The target is a DUF3006 domain-containing protein from Methanomicrobia, possibly a single domain of the full protein. Its site has two parts: a helix with a hydrophobic stripe bordered by basic residues, and a neighbouring patch of strands and loop where a tyrosine lies among acidic side chains.

Target sequence: MKATLDRFEDGYAVLLIRDGETIEVDFPACLLPEGCEEGDILDITIKRDVESTEETRGQVSRLIEKLKKKGEERK

Starting minibinder, 93 residues: SAEDMEEIRDIMNLMAGAIELGGVDTLQAAFDVIDDTLKQNPTVGKALAVQFAQFEKVLNAAKGAKASTSKKDRRKYVLDTIKNVAELKLLLQ

In silico complex, binder last:
Amino acid sequence: MKATLDRFEDGYAVLLIRDGETIEVDFPACLLPEGCEEGDILDITIKRDVESTEETRGQVSRLIEKLKKKGEERK
Amino acid sequence: SAEDMEEIRDIMNLMAGAIELGGVDTLQAAFDVIDDTLKQNPTVGKALAVQFAQFEKVLNAAKGAKASTSKKDRRKYVLDTIKNVAELKLLLQ
């Protein structure tokens, strides 16, 4: 999806999205590729990564429960 | 124990890499369990004191972003969260 980098403001890039450029999105400037300037056209790709999401949540949940169980056994 | 220390580091590292996936509620749950574990294990608590303090800064900035009702405040807390996550990742290397 195409966006225009309209301006930098308060550490953010304000992006204009859609054909009418009526949707403003605040994007942290530090997350942009190096060399981005006002007036640039950006190509934005968003993909839902269900597999990584489920894997990460599972790992976090297992580690949290393991620590909880050890804490209860020590009491 | 060394196992507890590594498990705590793993949780903090996973949360630093996936903060937007878990959101504030998951981050808070991890904080509470780690805090309790460190209080029960003072040696591990001393060893991870700096890292855990930085993890708390991540949590507080993320909570500030979620609770903010003004654009100015939300923008600030989002940038603080990004900065605090980057610093946590460095401390966990």

All structures and outcomes here are predictions from a modelled interface, and none is a measurement. Each step mutates the baseline, meaning the best design so far.

## Step 1: Gly23Thr and Asn84His

Binder Gly23, in a loop, and Asn84, in helix 4, have no lasting contact with the target. What happens with Gly23Thr and Asn84His?

The ranking hardly moves, and the baseline stays. Neither new residue engages the target, and binder Ile82 loses contact with target Cys30 at no evident cost.

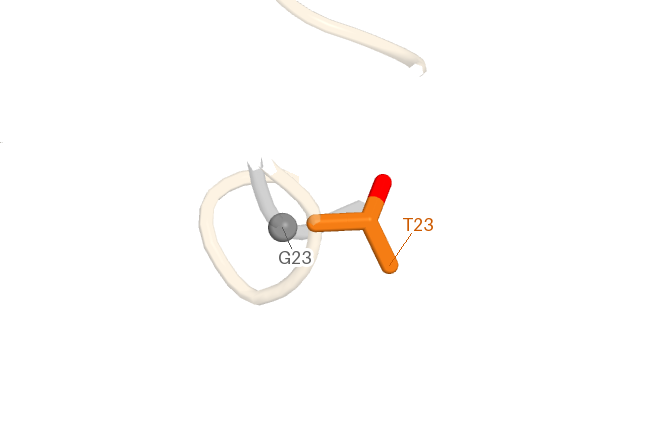
Gly23Thr, with no target residue near enough to draw; close-ups show the old side chain in gray, the new in orange and target residues in blue. In every panel, a dashed line is a polar contact in that particular model; some don't hold up in repeat predictions, and the text doesn't count them.

## Step 2: Leu14Gly

Leu14, in binder helix 1, rests against target Gln59 and Val60. How does Leu14Gly fare?

Predicted affinity falls, and the binder can no longer be placed reliably. Glycine probably both removes hydrophobic contact and loosens the helix.

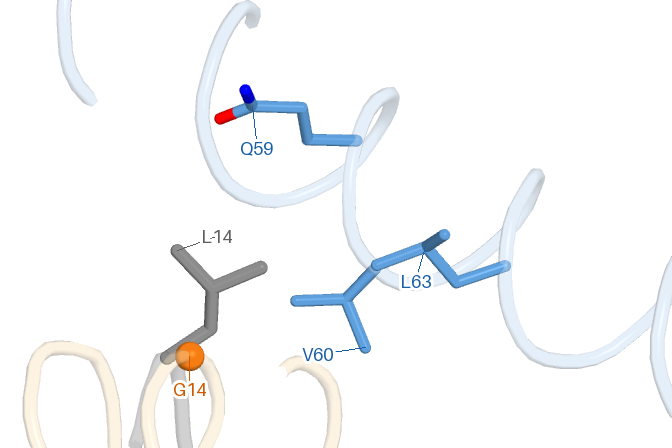
Leu14Gly beside target Gln59, Val60 and Leu63.

## Step 3: Asp4Trp and Leu21Glu

In binder helix 1, Asp4 forms salt bridges with target Lys70 and Arg74, while Leu21 has a backbone hydrogen bond with target Arg57. What follows from Asp4Trp and Leu21Glu?

The pair underperforms in silico and leaves the complex uncertain. Losing the salt bridges or putting charge in a hydrophobic position could each be responsible.

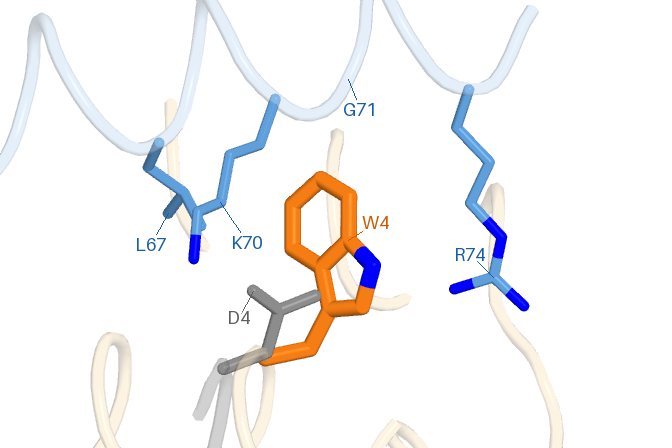
Asp4Trp with target Leu67, Lys70, Gly71 and Arg74.

## Step 4: Glu7Asp and Leu79Tyr

Binder Glu7, in helix 1, pairs with target Lys66 and Lys70, and Leu79, in helix 4, lies against target Gly11 and Tyr12. What do Glu7Asp and Leu79Tyr do?

Predicted affinity holds about level, so neither is kept. Asp7 retains the bridge to target Lys66 and touches Leu63, but loses Lys70, perhaps through its shorter reach. Tyr79 trades the leucine's packing for a backbone hydrogen bond with target Tyr12.

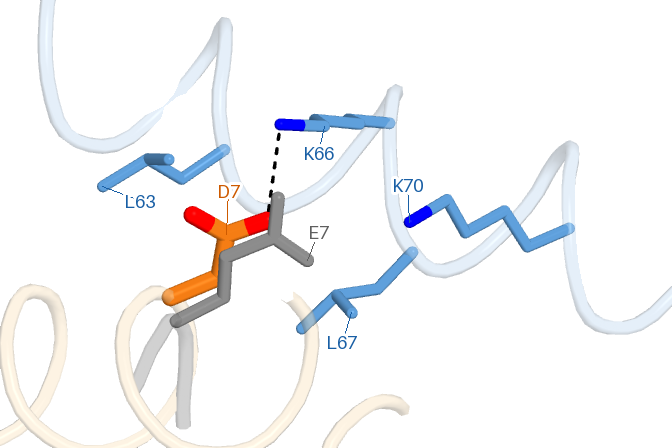
Glu7Asp with target Leu63, Lys66, Leu67 and Lys70.

## Step 5: Met15Asp and Leu21Phe

On binder helix 1, Met15 touches target Val60, and Leu21 has its backbone bond with target Arg57. Where do Met15Asp and Leu21Phe leave the design?

It ranks worse, with no dependable binding arrangement. Aspartate is plausibly a poor neighbour for valine, though the bulkier phenylalanine may also contribute.

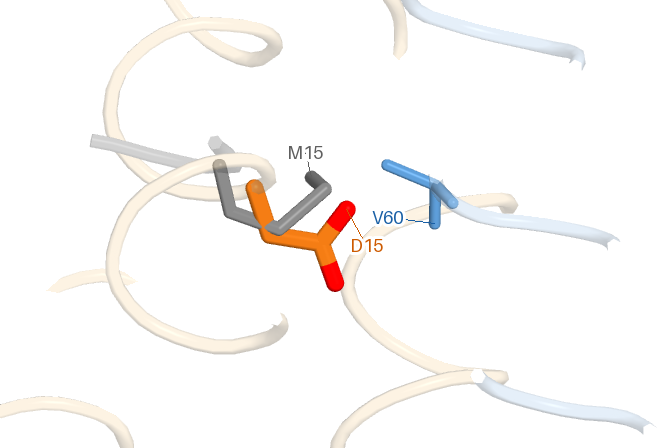
Met15Asp next to target Val60.

## Step 6: Leu21His and Thr37Met

Binder Thr37, in helix 2, only grazes target Leu67. What if Thr37Met accompanies Leu21His, at the position bonded to target Arg57?

Predicted affinity drops, and the modelled interface is too uncertain to read. Histidine may be too polar a substitute for leucine, but its effect cannot be separated from the methionine's.

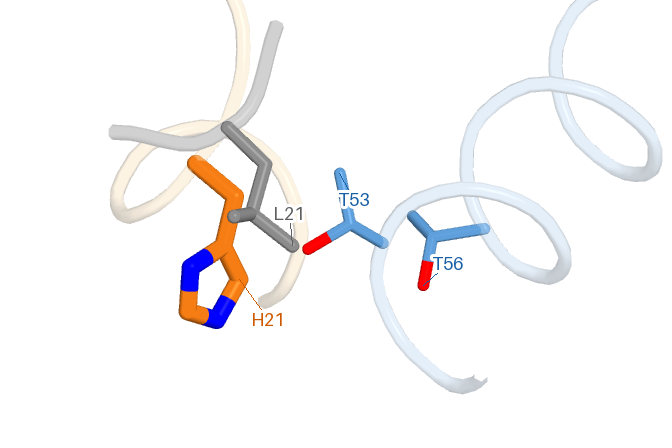
Leu21His near target Thr53 and Thr56.

## Step 7: Leu21Lys and Lys71His

Binder Lys71, in helix 4, brushes target Asp26. How does Lys71His fare alongside Leu21Lys, which again replaces the partner of target Arg57?

This variant ranks worse and has no trustworthy placement. Every replacement of Leu21 has now accompanied a decline, which suggests that leucine suits the spot, although each came with a second mutation.

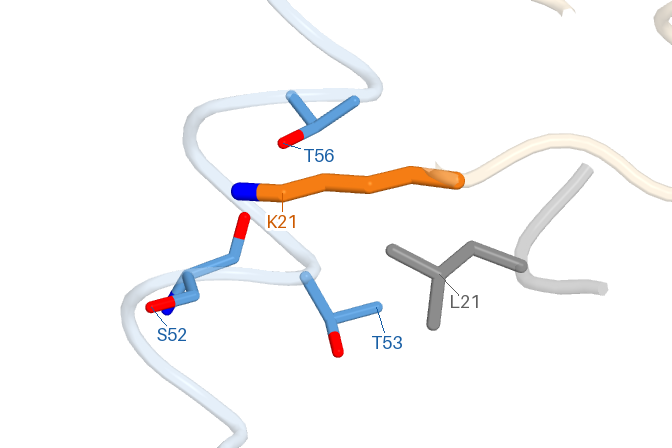
Leu21Lys, laid onto the earlier design's pose, with target Ser52, Thr53 and Thr56.

## Step 8: Met5Glu

Met5, in binder helix 1, has no regular partner on the target. Does Met5Glu matter?

The prediction is essentially unchanged, and the starting design remains the baseline. Glu5 also stays out of the interface.

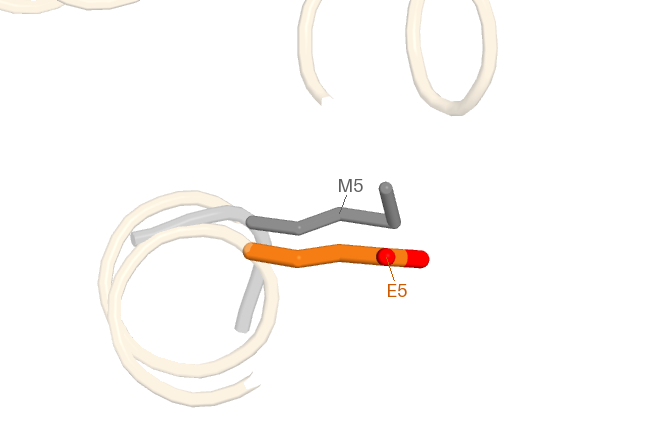
Met5Glu, with no target residue close enough to show.

## Step 9: Arg75Gly

Arg75, in binder helix 4, forms salt bridges with target Glu9, Asp10 and Asp26, and meets Tyr12 through packing and a backbone hydrogen bond. What does Arg75Gly do?

It ranks far better and becomes the baseline. Gly75 keeps only the backbone bond. On helix 1, binder Glu6 now pairs with target Lys66, Glu7 pairs with target Arg74, and binder Asp10 meets target Leu63, while binder Asp4 loses its bridges. The binder may be settling differently along the target helix, but the contacts do not readily explain so large a gain.

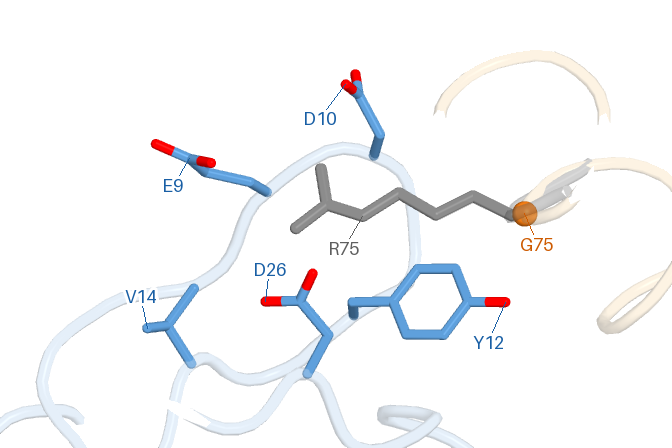
Arg75Gly with target Glu9, Asp10, Tyr12, Val14 and Asp26.

## Step 10: Leu79Arg

In this baseline, binder Leu79 nestles against target Gly11, Tyr12 and Pro28. How does the design respond to Leu79Arg?

Predicted affinity falls sharply, and no reliable complex emerges. Despite the acidic residues nearby, this niche probably cannot accommodate a long, charged side chain.

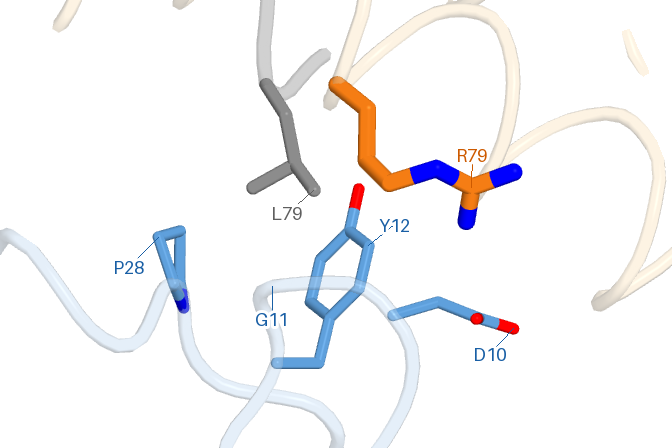
Leu79Arg with target Asp10, Gly11, Tyr12 and Pro28.

## Step 11: Leu79Phe

What about Leu79Phe, replacing the same binder leucine against target Gly11, Tyr12 and Pro28?

It underperforms the baseline in silico. Phe79 contacts target Cys30 in place of the leucine's partners, and added contacts from binder Lys71 and Ile82 do not make up the difference. Shape seems to matter here as well as hydrophobicity.

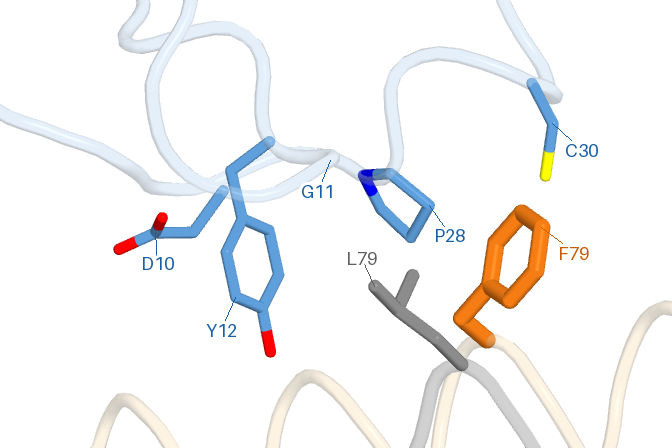
Leu79Phe among target Gly11, Tyr12, Pro28 and Cys30.

## Step 12: Ile8Glu and Gly75Arg

Binder Ile8, in helix 1, makes no persistent target contact, and Gly75 has just its backbone bond with target Tyr12. What comes of Ile8Glu with Gly75Arg?

The pair ranks better, and both are carried forward. Arg75 regains its bridges to target Glu9, Asp10 and Asp26 and its packing against Tyr12, while Glu8 finds no stable partner.

It is tempting to credit those bridges, but the starting design had them too. The new baseline differs from the start only by Ile8Glu, so that mutation accounts for the gain over the start. An indirect effect on charge balance or helix positioning is possible, though no contact of Glu8 explains it.

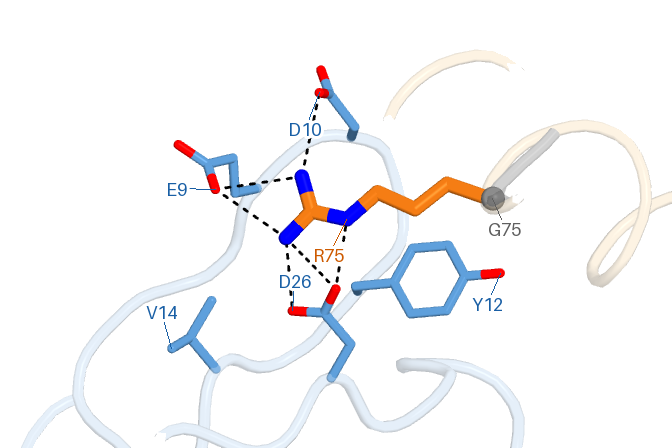
Gly75Arg with target Glu9, Asp10, Tyr12, Val14 and Asp26.

## Step 13: Lys71Tyr and Leu79Ile

On binder helix 4, Lys71 skims target Asp26, and Leu79 sits against target Gly11 and Tyr12. How do Lys71Tyr and Leu79Ile compare?

Together they rank worse. Tyr71 hydrogen-bonds to target Asp26 and Ile79 contacts target Tyr12 and Pro28, but binder Arg75 loses its bridges to target Glu9 and Asp10. Either mutation might disturb how the helix sits on this patch.

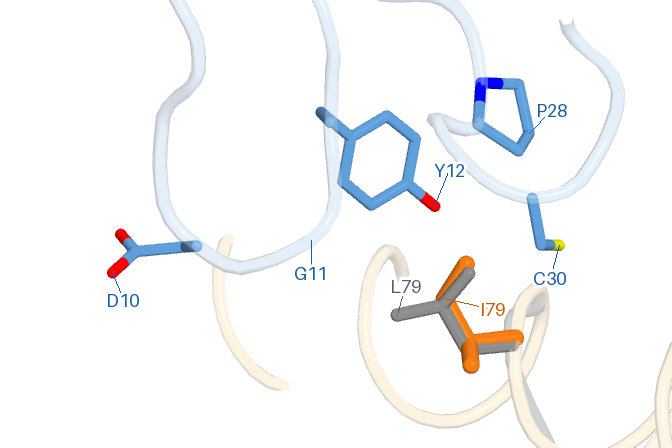
Leu79Ile with target Gly11, Tyr12, Pro28 and Cys30.

## Step 14: Asn13Val and Val33Trp

Binder Asn13, in helix 1, lightly touches target Gln59 and Leu63, and Val33, in helix 2, leans on target Ile64, Leu67 and Lys68. What is the effect of Asn13Val and Val33Trp?

They roughly tie with the baseline and are set aside. Val13 makes fuller contact with the same partners. Trp33 keeps target Ile64 and Lys68 but gives up Leu67, which binder Thr37 picks up. The added hydrophobic bulk brings no clear predicted benefit.

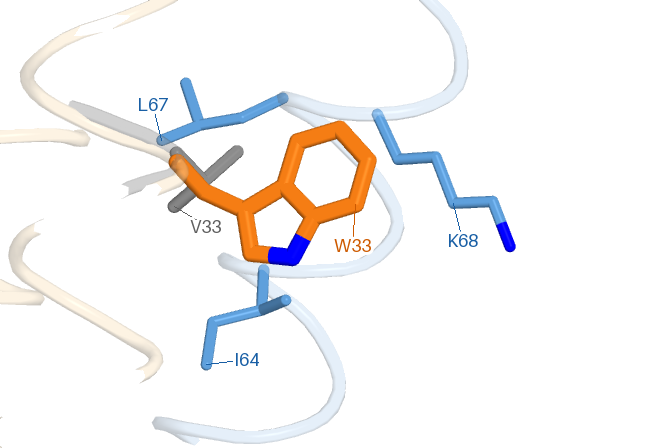
Val33Trp beside target Ile64, Leu67 and Lys68.

## Step 15: Asn41Glu and Lys71Asn

Binder loop residue Asn41 has a glancing contact with target Arg74, as Lys71 does with target Asp26. Do Asn41Glu and Lys71Asn shift the ranking?

It stays much the same, and neither is adopted. Glu41 forms a salt bridge with target Arg74, Asn71 hydrogen-bonds to target Asp26, and binder Gln40 gains hydrogen bonds too. Such polar contacts may only repay the cost of displacing water.

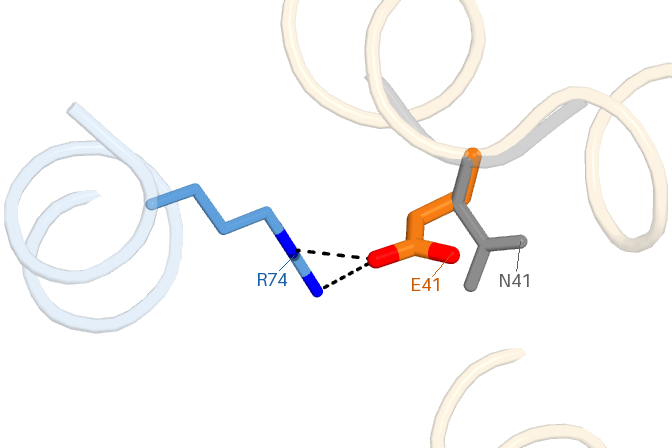
Asn41Glu next to target Arg74.

## Step 16: Arg75His

Binder Arg75 again bridges target Glu9, Asp10 and Asp26 and lies against Tyr12. What happens with Arg75His?

Predicted affinity is little changed, so arginine stays. His75 has no salt bridges, but touches target Tyr12 and Asp26 and preserves the backbone bond with Tyr12. As with glycine, the bridges appear dispensable.

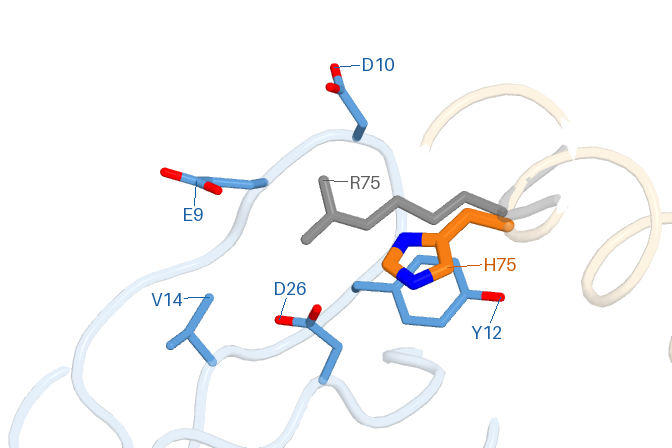
Arg75His with target Glu9, Asp10, Tyr12, Val14 and Asp26.

## Step 17: Ile11Met

Ile11, in binder helix 1, contacts target Leu67. How does Ile11Met perform?

It comes out about even and is not kept. Met11 meets the same leucine, suggesting that either hydrophobic side chain can serve.

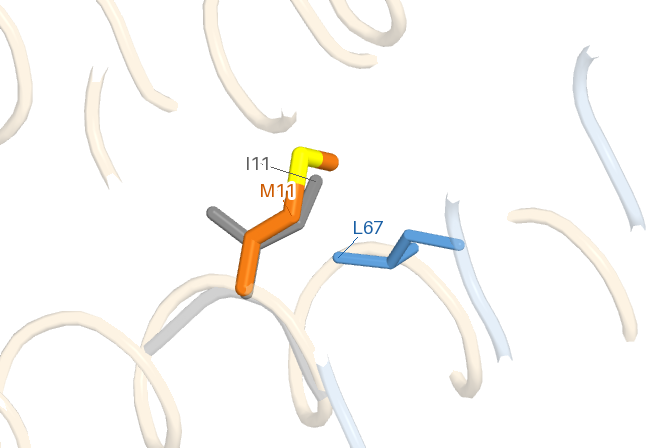
Ile11Met beside target Leu67.

## Step 18: Gln51Tyr

Gln51, in binder helix 3, makes no sustained contact with the target. What does Gln51Tyr change?

The design ranks much as before, and the baseline stands. Tyr51 does not engage the target either, which probably explains the result.

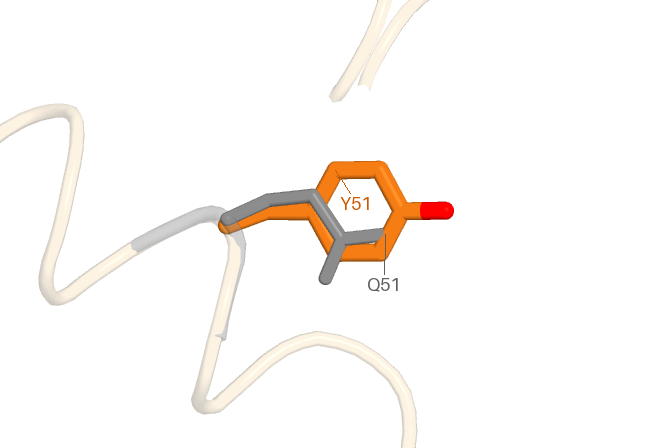
Gln51Tyr, with no target residue within drawing range.

## Step 19: Asn13Gln and Arg74Lys

Binder Asn13 grazes target Gln59 and Leu63, and the binder's own Arg74, in helix 4, grazes target Tyr12. Where do Asn13Gln and Arg74Lys lead?

Predicted affinity stays about the same, and neither is retained. Both contacts remain faint, as might be expected of conservative changes at the rim.

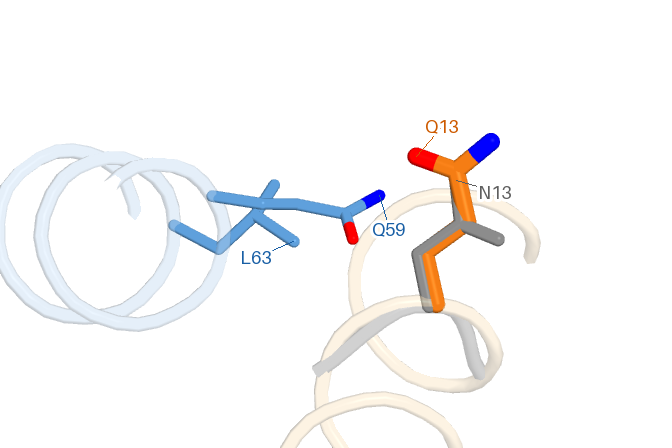
Asn13Gln near target Gln59 and Leu63.

## What the predictions favor

The best design comes from step 12. It ranks far better than the start, has a confidently predicted interface, and carries Ile8Glu as its only net mutation.

Final sequence: SAEDMEEERDIMNLMAGAIELGGVDTLQAAFDVIDDTLKQNPTVGKALAVQFAQFEKVLNAAKGAKASTSKKDRRKYVLDTIKNVAELKLLLQ

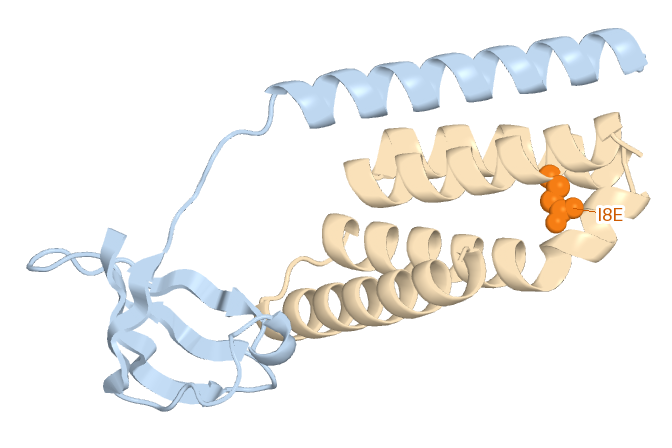
The final complex, with the target in pale blue, the binder in pale orange and the Ile8Glu side chain as orange spheres.

Along the target helix, the predictions favor a hydrophobic binder face: Leu14 against target Val60, Leu63 and Ile64, Leu21 against target Thr56, Arg57 and Val60, and Ile11 and Val33 around target Leu67. Methionine is tolerated at binder position 11, as is tryptophan at 33 in the pairing tried. Acidic residues border this face, with binder Glu6 and Asp10 meeting target Lys66, and Glu7 meeting target Arg74. Glutamate is also favored at binder position 8, for reasons the contacts leave open.

At the strand patch, the predictions favor binder Leu79 against target Gly11 and Tyr12, flanked by Val78 on target Tyr12 and Ile82 on target Pro28. Binder position 75 is more permissive: arginine, histidine and glycine all keep the backbone bond with target Tyr12.

The changes to avoid in the binder are glycine at 14 and phenylalanine or especially arginine at 79. Replacing Leu21, or introducing Trp4, Asp15 or Ile79, also looks risky, though that evidence comes from paired mutations. Extra polar contacts at the rim bring no clear predicted gain, so the predictions favor preserving the fit of the binder's leucines first.